Student: What is the target, and where does the binder sit?

Tutor: It is a BUB3.2-like mitotic checkpoint protein from flowering plants. The site spans strands and loops, mixing charged and aromatic side chains. Nothing here is measured: structures and outcomes alike come from computation.

Student: The target sequence is: MSGAAAPPQPPFVGGRELSDPPSDGISNLRFSNHSDHLLVSSWDRTVRLYDAHANVLKGQFAHGGPVLDCCFQDDSSVFSACADCKVRKLVFSSGEEEILGRHGAPVRCMEYSSASAQLITGSWDKTLKCWDQRGASGPDRTLIGTYPQPERVYSLSLVGHCLVVATAGRHVNVYDLRNMSRPEQKRESSLKYQTRCVRCYPDGTGFALSSVEGRVAMEFFDLSEAAQAKRFVFKCHRIFDGQYDTVYPVNTIAFHPIYGTFATGGCDGYVNVWDGNNKKRLYQYARYPSSIAALSFSRDGRLLAVASSYTFEDGNKPHEPDAIFVRNVGEVEVTPKPNVLSPPQN

The starting minibinder, our first parent, is: MSEKEIFEKIDEIIDRLEDLIMLLWDKIGETEDEGDIEELNRMIDILFDITNKLYDILRKRGPKSLTYKEIIEEVQKNTKFAKRPLFF

Modelled complex:
């Protein structure tokens, strides 16, 4: 006689919780561009690959320290940025791992350009490094260059050949991957406080940045007066208690791959969805148990992965267990809402 | 009045206008009538036009709001970090 289990509980309104979550803070998560595989980096010193549809941990790699970022090369090969200062390539299909090289301090963030076959890494050693994946393998054999930055690198984002680099000191520099010898633009953040996240628009026209102060700035690469007139700043992830606003850092921004609307995740445990072109708040999901450490849309935008994981914005304290939720995305939650084209008058 | 004081006043005005934008978004969330929603969105568009212009003043003429040192100190005022750096 089978010992059939009880029917599963209905999922939390915030989505289905992944099995076998990391045992410490989640630093980032990303969906594959080719499948519903989800790559996760964690302070528990692992990089993990999940099949988000099947809710199965497919594999993991142990590291010598906390992993601070990860990204796909393809559906089996990935890269990791580790606090042990090493940049690694990991192949889940074979179990192989290779140290590509190192920085002089923890590797904080990374992006991969499939078009140029280059990995870009940013570190607290105040440098970027570029690693050519078409060349010879082995330690430092793929390193193309090391590019000094004004301060510790906090966040990177890439669209096409355009790389946005956020560092300490509110620097936000824009590079062309085809010539990294100097930035195309040297900017200062419109926001007064430490930058948490930068993300390029999918259409390649600009980028959003967020800070610890509960604000997001929408910026544009085109420096013409007309394009710059479209930029704006807004507050989010703030909770009023009747007397004072509590300000929460905005840890993460994720763009919907089809509509170009975007989600923000804050230390308040909320995920909000925005229409940046029409300056509207589209949706607010139910509050997650802990801070939102990372967000990623699946390749078709039908799924959203949410890392509910305390990010120590309020110091060391008791907190909810680290968890990953995967939710279905409704069209109404992410579809732009343009203004009426004709005046409503008559 | 110093130039620094003028830019601080502009910053305070921006902050208040941004608060109003948030309240209007909340009000939209409580509103079902399409015509009322459209009017609230028009008010938001006007407020963004104003704050965008004020931000432009701060970007072009204003002193740097905080030095790198001041930013670090302000973020780290409560920085009894346990195992890892906050926001790094």
């Amino acid at each position: 006689m089978s010992g059939a289990a009880a029917p599963p509980q209905p999922p939390f309104v915030g989505g289905r919780e992944l099995s076998d979550p990391p045992s410490d803070g989640i630093s980032n998560l990303r969906f594959s561009n080719h499948s519903d595989h989800l790559l996760v980096s964690s302070w528990d010193r692992t990089v993990r690959l999940y099949d988000a549809h099947a809710n199965v941990l497919k594999g993991q790699f142990a590291h010598g320290g906390p992993v601070l970022d990860c990204c796909f090369q393809d559906d089996s090969s990935v890269f990791s940025a580790c606090a042990d200062c090493k940049v690694r390539k990991l192949v889940f299909s074979s179990g192989e791992e290779e140290i590509l090289g190192r920085h002089g301090a923890p590797v904080r963030c990374m992006e991969y350009s499939s078009a140029s076959a280059q990995l870009i890494t940013g570190s607290w050693d105040k440098t970027l490094k570029c690693w050519d994946q078409r060349g010879a393998s082995g330690p430092d054999r793929t390193l193309i260059g090391t590019y000094p930055q004004p301060e510790r690198v906090y966040s990177l984002s890439l669209v096409g050949h355009c790389l946005v680099v956020a560092t300490a000191g509110r620097h936000v520099n824009v590079y062309d991957l085809r010539n990294m010898s100097r930035p195309e633009q040297k900017r200062e953040s419109s926001l007064k406080y430490q930058t948490r996240c930068v993300r390029c628009y999918p259409d390649g026209t600009g980028f959003a940045l967020s800070s610890v102060e509960g604000r997001v700035a929408m910026e544009f690469f085109d420096l013409s007066e007309a394009a710059q007139a479209k930029r704006f700043v807004f507050k989010c992830h703030r909770i009023f208690d009747g007397q004072y606003d509590t300000v929460y850092p905005v840890n993460t921004i994720a763009f919907h791959p089809i509509y170009g609307t975007f989600a923000t995740g804050g230390c308040d445990g909320y995920v909000n969805v925005w229409d940046g072109n029409n300056k509207k708040r589209l949706y607010q999901y139910a509050r997650y148990p802990s801070s939102i450490a990372a967000l990623s849309f699946s390749r078709d935008g039908r799924l959203l992965a949410v890392a509910s994981s305390y990010t120590f914005e309020d110091g060391n304290k008791p907190h909810e267990p680290d968890a990953i939720f995967v939710r279905n995305v409704g069209e109404v939650e992410v579809t732009p809402k343009p203004n009426v084209l004709s005046p409503p008058q008559n | 009045m110093s130039e620094k004081e003028i830019f601080e006043k502009i910053d305070e005005i921006i902050d208040r206008l941004e608060d109003l934008i948030m309240l209007l978004w909340d009000k939209i969330g409580e509103t079902e009538d399409e015509g009322d929603i459209e009017e609230l969105n028009r008010m938001i568009d006007i407020l963004f036009d104003i704050t965008n212009k004020l931000y432009d003043i701060l970007r072009k003429r204003g002193p740097k709001s905080l030095t790198y040192k001041e930013i670090i100190e302000e973020v780290q005022k409560n920085t009894k970090f346990a195992k890892r750096p906050l926001f790094f």

The first step makes the binder mutations N52->T, K64->I and I71->Q. On the target, N52 hydrogen-bonds to the R231 backbone and touches F232, K64 grazes E188, and I71 contacts R170 and Q194. Does the variant outperform the parent?

Tutor: Yes, in prediction, and it becomes the parent. The pose shifts: T52 keeps the hydrogen bond, Q71 meets target Y193, and loop residue I64 lies against target R170 and K192. Isoleucine may suit their hydrocarbon stems better than another positive charge.

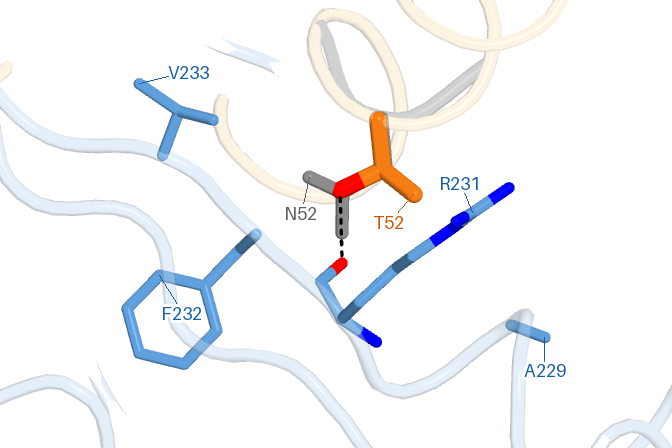
N52->T near target R231 and F232, with the old side chain gray, the new orange and target residues blue. The close-ups each come from a single predicted structure, whose polar contacts are dashed; a bond that most other predictions lack is treated as absent in the text.

Student: Consider E38->W, D45->N, Y55->M and R84->D. E38 touches target V340, D45 grazes N339, Y55 contacts V233, and R84 rests on W43 and F312. Is binding raised, lowered or preserved?

Tutor: Predicted binding is lowered. In a shifted pose, W38 spreads along target V340 to P344, N45 and M55 keep similar contacts, and D84 has no steady partner. Losing arginine's contact with aromatic rings may outweigh the gain.

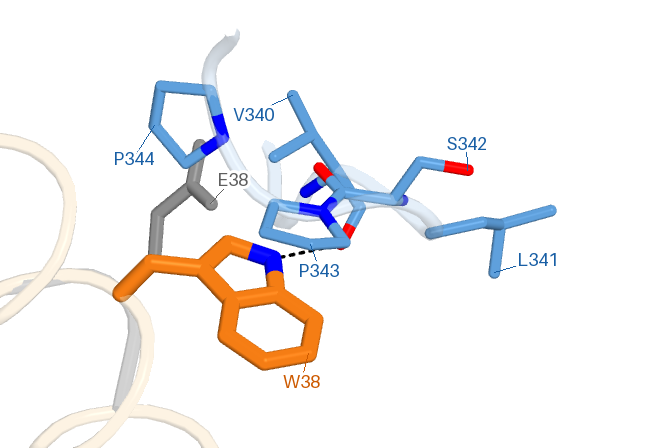
E38->W beside target V340, S342, P343 and P344.

Student: Next come L66->M, V75->L, K83->G and F87->R. L66 has no steady partner, V75 touches target Y193, K83 skims F312 and E313, and F87 grazes W124. Does stronger binding result?

Tutor: Yes, stronger binding is predicted, and this becomes the parent. The pose shifts again. R87 forms a salt bridge with target D24, lies against W43 and F312, and pairs backbones with T311; L75 adds E313's distant neighbour in sequence, E213. Binder K80 gains a salt bridge to target D241 and backbone pairing with D245. Better anchoring of the binder's tail is a plausible reason.

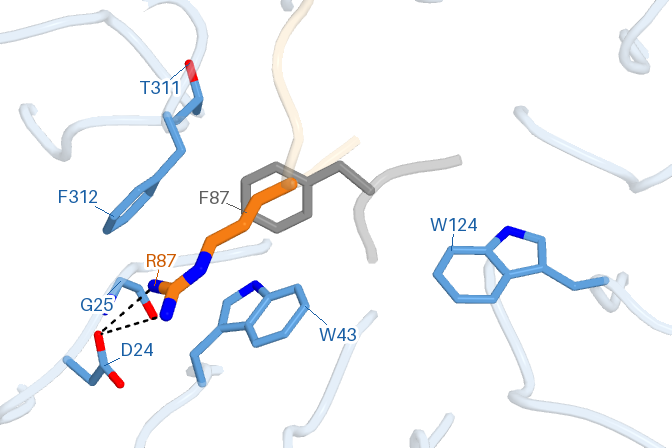
F87->R among target D24, W43, T311 and F312.

Student: Take E18->H, Y55->H and P63->F. E18, in the first helix, forms a salt bridge with target R215, Y55 touches V233, and P63 grazes E188. Does the association weaken or strengthen?

Tutor: It is predicted to weaken greatly. H18 bonds to the target V233 backbone but loses the salt bridge, H55 moves to S190, and F63 finds no partner. Target R215 probably prefers an acid.

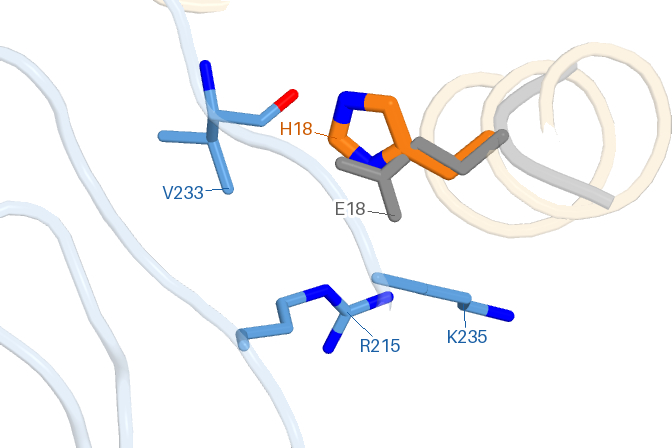
E18->H near target R215, V233 and K235.

Student: Now D15->T, W25->E, K80->L and A82->M. D15 bridges target R215 and K235, and W25 nestles against F234, W274 and R281. K80 bridges D241, while A82 pairs backbones with V247. Does this outperform the parent?

Tutor: No, it is predicted to fall far behind. No reliable bound arrangement emerges, so new contacts are unknown. Removing salt bridges and a large aromatic anchor together may be too much.

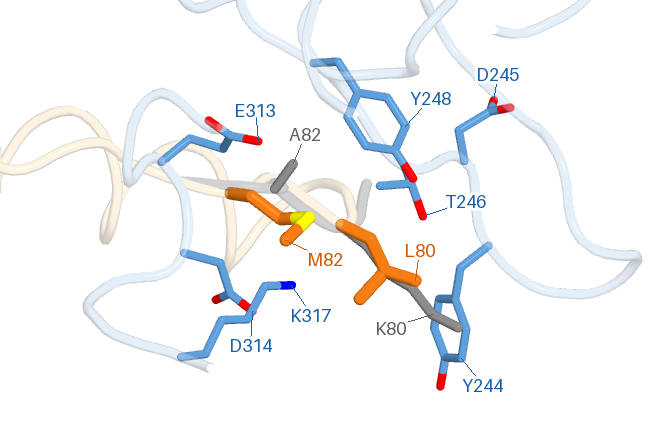
A82->M and K80->L near target Y244, T246 and Y248.

Student: Consider F48->S, I64->Q, L75->F and F88->L. F48 lies against target F232, F234 and K279, I64 against R170 and K192, L75 against Y193 and E213, and F88 against Y154 and R196. What happens to binding?

Tutor: Predicted binding drops sharply. S48 loses target F234, Q64 only skims R170, and L88 moves to W43 and W124, though F75 adds V247. Thinner hydrophobic packing is a likely cause.

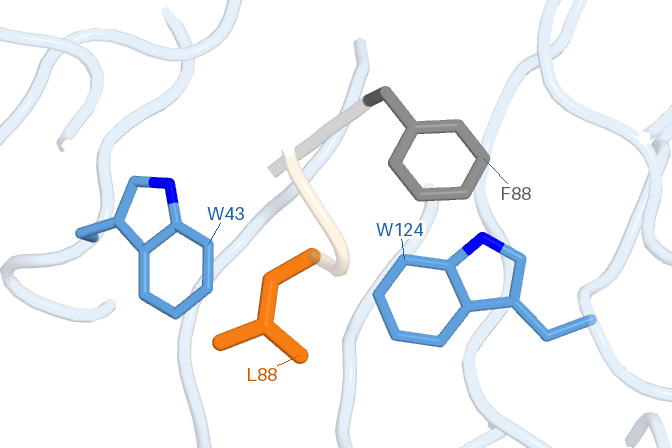
F88->L near target W43 and W124, with the old binder laid onto the new pose.

Student: Next are F48->W, R59->Y, E74->W and G83->N. F48 sits on that same aromatic patch, R59 hydrogen-bonds to target S190, E74 bridges K192, and G83 grazes P249 and E313. Is binding stronger?

Tutor: No, it is expected to be much weaker, and the binder's placement is uncertain. All four side chains grow bulkier or change character, so crowding or lost polar contacts could be responsible.

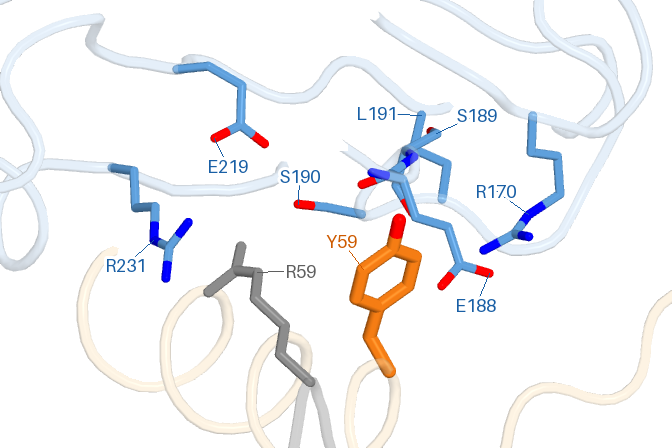
R59->Y near target S190 and R231, with the variant laid onto the parent's pose.

Student: What about R59->Y with Y68->W and G83->Q? R59 also lies along target R231, Y68 grazes Q194, and G83 has only those light contacts. Weaker or stronger?

Tutor: Much weaker, by prediction. Y59 touches target S190 without the hydrogen bond, and binder I64 loses R170 and E188. W68 gains packing on Q194, and Q83 on V212. This step and the previous one both replace R59 and G83, so either may matter.

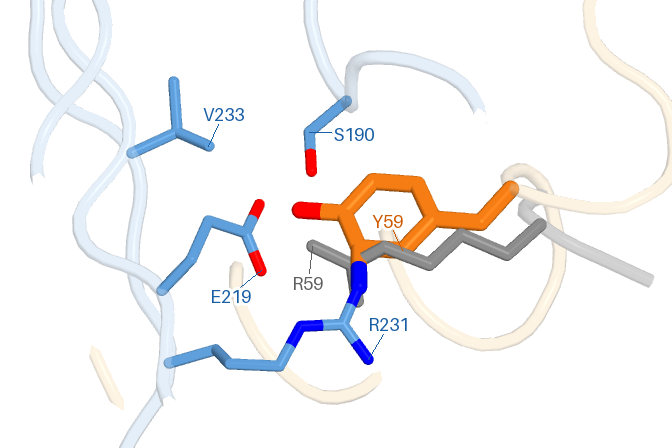
R59->Y beside target S190 and R231.

Student: Take D15->E, I44->L, D45->N and L86->I. D15 bridges target R215 and K235, I44 grazes K279, D45 now hydrogen-bonds to N339, and L86 contacts T311 and F312. Does this outperform the parent?

Tutor: No, it underperforms in prediction. E15, L44 and I86 keep their contacts, but N45 loses its hydrogen bond and binder N41 leaves target K280. Those small losses may contribute, though the cause is unclear.

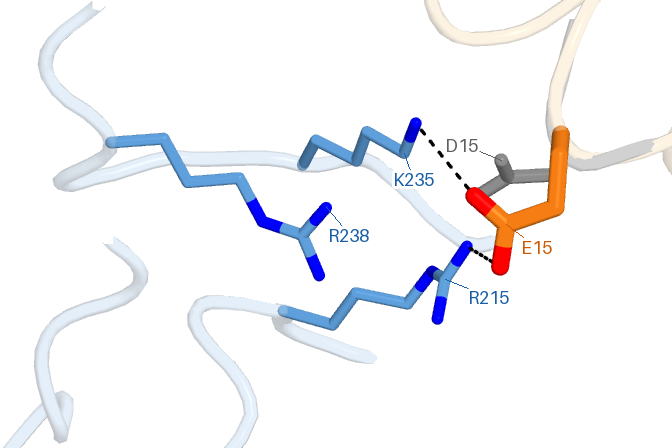
D15->E beside target R215 and K235.

Student: Consider M22->L, D26->E, L86->V and F88->L. M22 rests on target K235, D26 bridges R281, L86 touches F312, and F88 contacts Y154 and R196. Is binding raised, lowered or preserved?

Tutor: It is lowered greatly in the model. L22 and E26 hardly reach their partners, and L88 keeps only its backbone bond to target R108; V86 holds its contacts. Even conservative swaps seem able to spoil the fit.

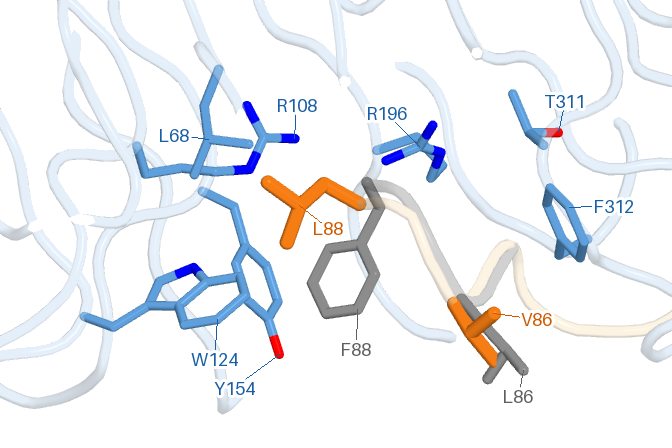
F88->L and L86->V near target R108, Y154, R196 and F312.

Student: Now T52->E, I64->E, Q71->M and A82->R. T52 bonds to the target R231 backbone, I64 lies on R170 and K192, Q71 on Y193, and A82 on Y248. Does stronger binding result?

Tutor: No, predicted binding weakens greatly. R82 bridges target D314 but approaches the positive K317, and M71 adds Q194. E52 loses the hydrogen bond and E64 has no steady contact, suggesting that nearby positive charges do not guarantee an acid a partner.

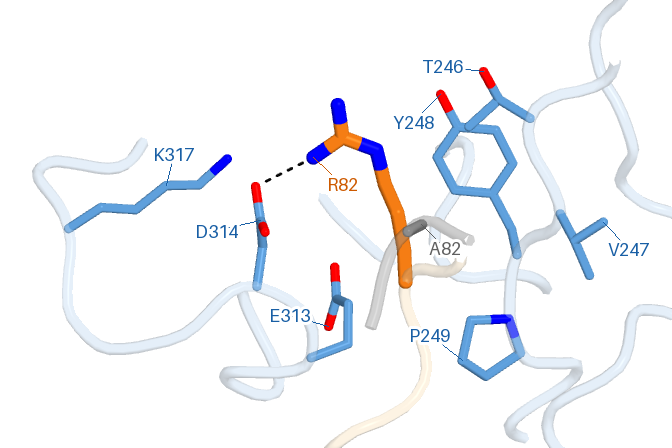
A82->R among target T246, Y248, D314 and K317.

Student: Next are D11->E, E74->D, A82->I and P85->G. Both acids bridge target K192, A82 touches Y248, and P85 contacts R196, P249, T311 and E313. Does the association weaken or strengthen?

Tutor: It is predicted to strengthen, making this the parent. Both salt bridges survive, and D74 adds a hydrogen bond to target Y193. I82 reaches T246, Y248, E313 and D314, while G85 pairs backbones with E313. Fuller packing and a more pliable loop may help, though the credit cannot be divided.

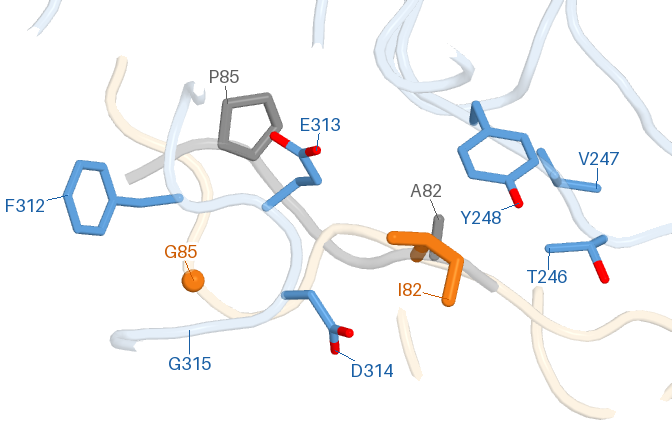
A82->I and P85->G near target T246, Y248, E313 and D314.

Student: Take E11->D, T52->S, Q71->I and R87->Y. E11 bridges target K192, T52 bonds to R231, Q71 to the Q194 backbone, and R87 contacts W43, R196, T311 and F312. Does this outperform the parent?

Tutor: No, it is predicted to do worse. D11 and S52 keep their polar bonds, but I71 cannot supply glutamine's, and Y87 touches only target Q194. The tail has probably lost an anchor.

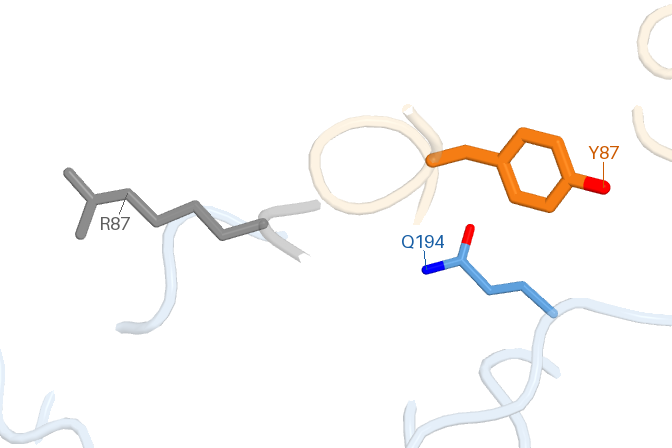
R87->Y near target Q194, with the old binder laid onto the new pose.

Student: Consider G29->Q, E39->F and L40->Y. None of these residues steadily touches the target. Is binding raised, lowered or preserved?

Tutor: Predicted binding is roughly preserved, and the parent stays. Q29 adds a hydrogen bond to target R281, without evident benefit; F39 and Y40 remain off the interface.

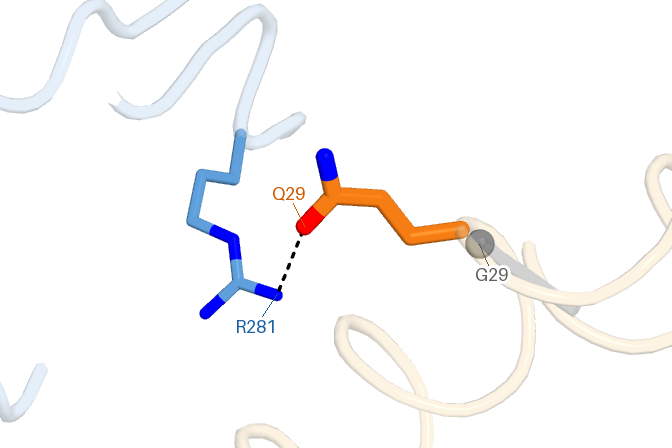
G29->Q beside target R281.

Student: Which design is best overall?

Tutor: The one from step twelve, which also carries the mutations of steps one and three. It is predicted to bind far better than the start, with a confidently modelled interface: MSEKEIFEKIEEIIDRLEDLIMLLWDKIGETEDEGDIEELNRMIDILFDITTKLYDILRKRGPISMTYKEQIEDLQKNTKFIGRGLRF

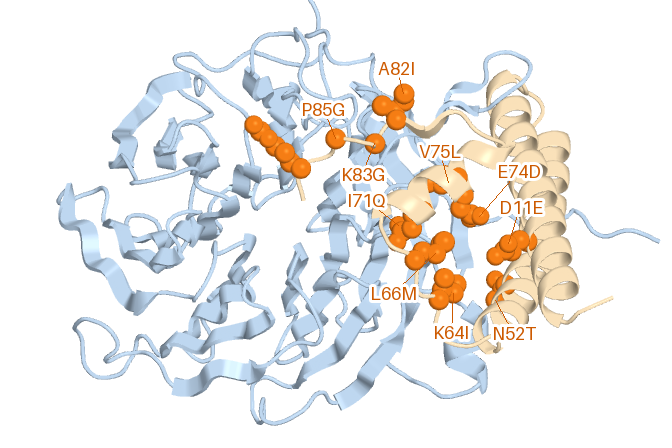
The final complex, target pale blue and binder pale orange, with side chains changed from the start as orange spheres.

Student: What does this target want from a binder?

Tutor: Because mutations come in groups, individual preferences are inferences. The predictions favor acids at binder positions 11 and 74 for target K192, and at 15, 18, 19 and 26 for R215, K235 and R281. They favor aromatic W25 and F48 around target F234, hydrophobic residues at 64 and 75, and hydrogen bonding from D45, T52, R59 and Q71. In the binder's tail, they favor K80 and I82 pairing with the target strand, glycines at 83 and 85, and R87 and F88 against aromatic residues. They disfavor stripping salt bridges, shrinking aromatic anchors, putting polar residues at 64, or adding bulk at 83.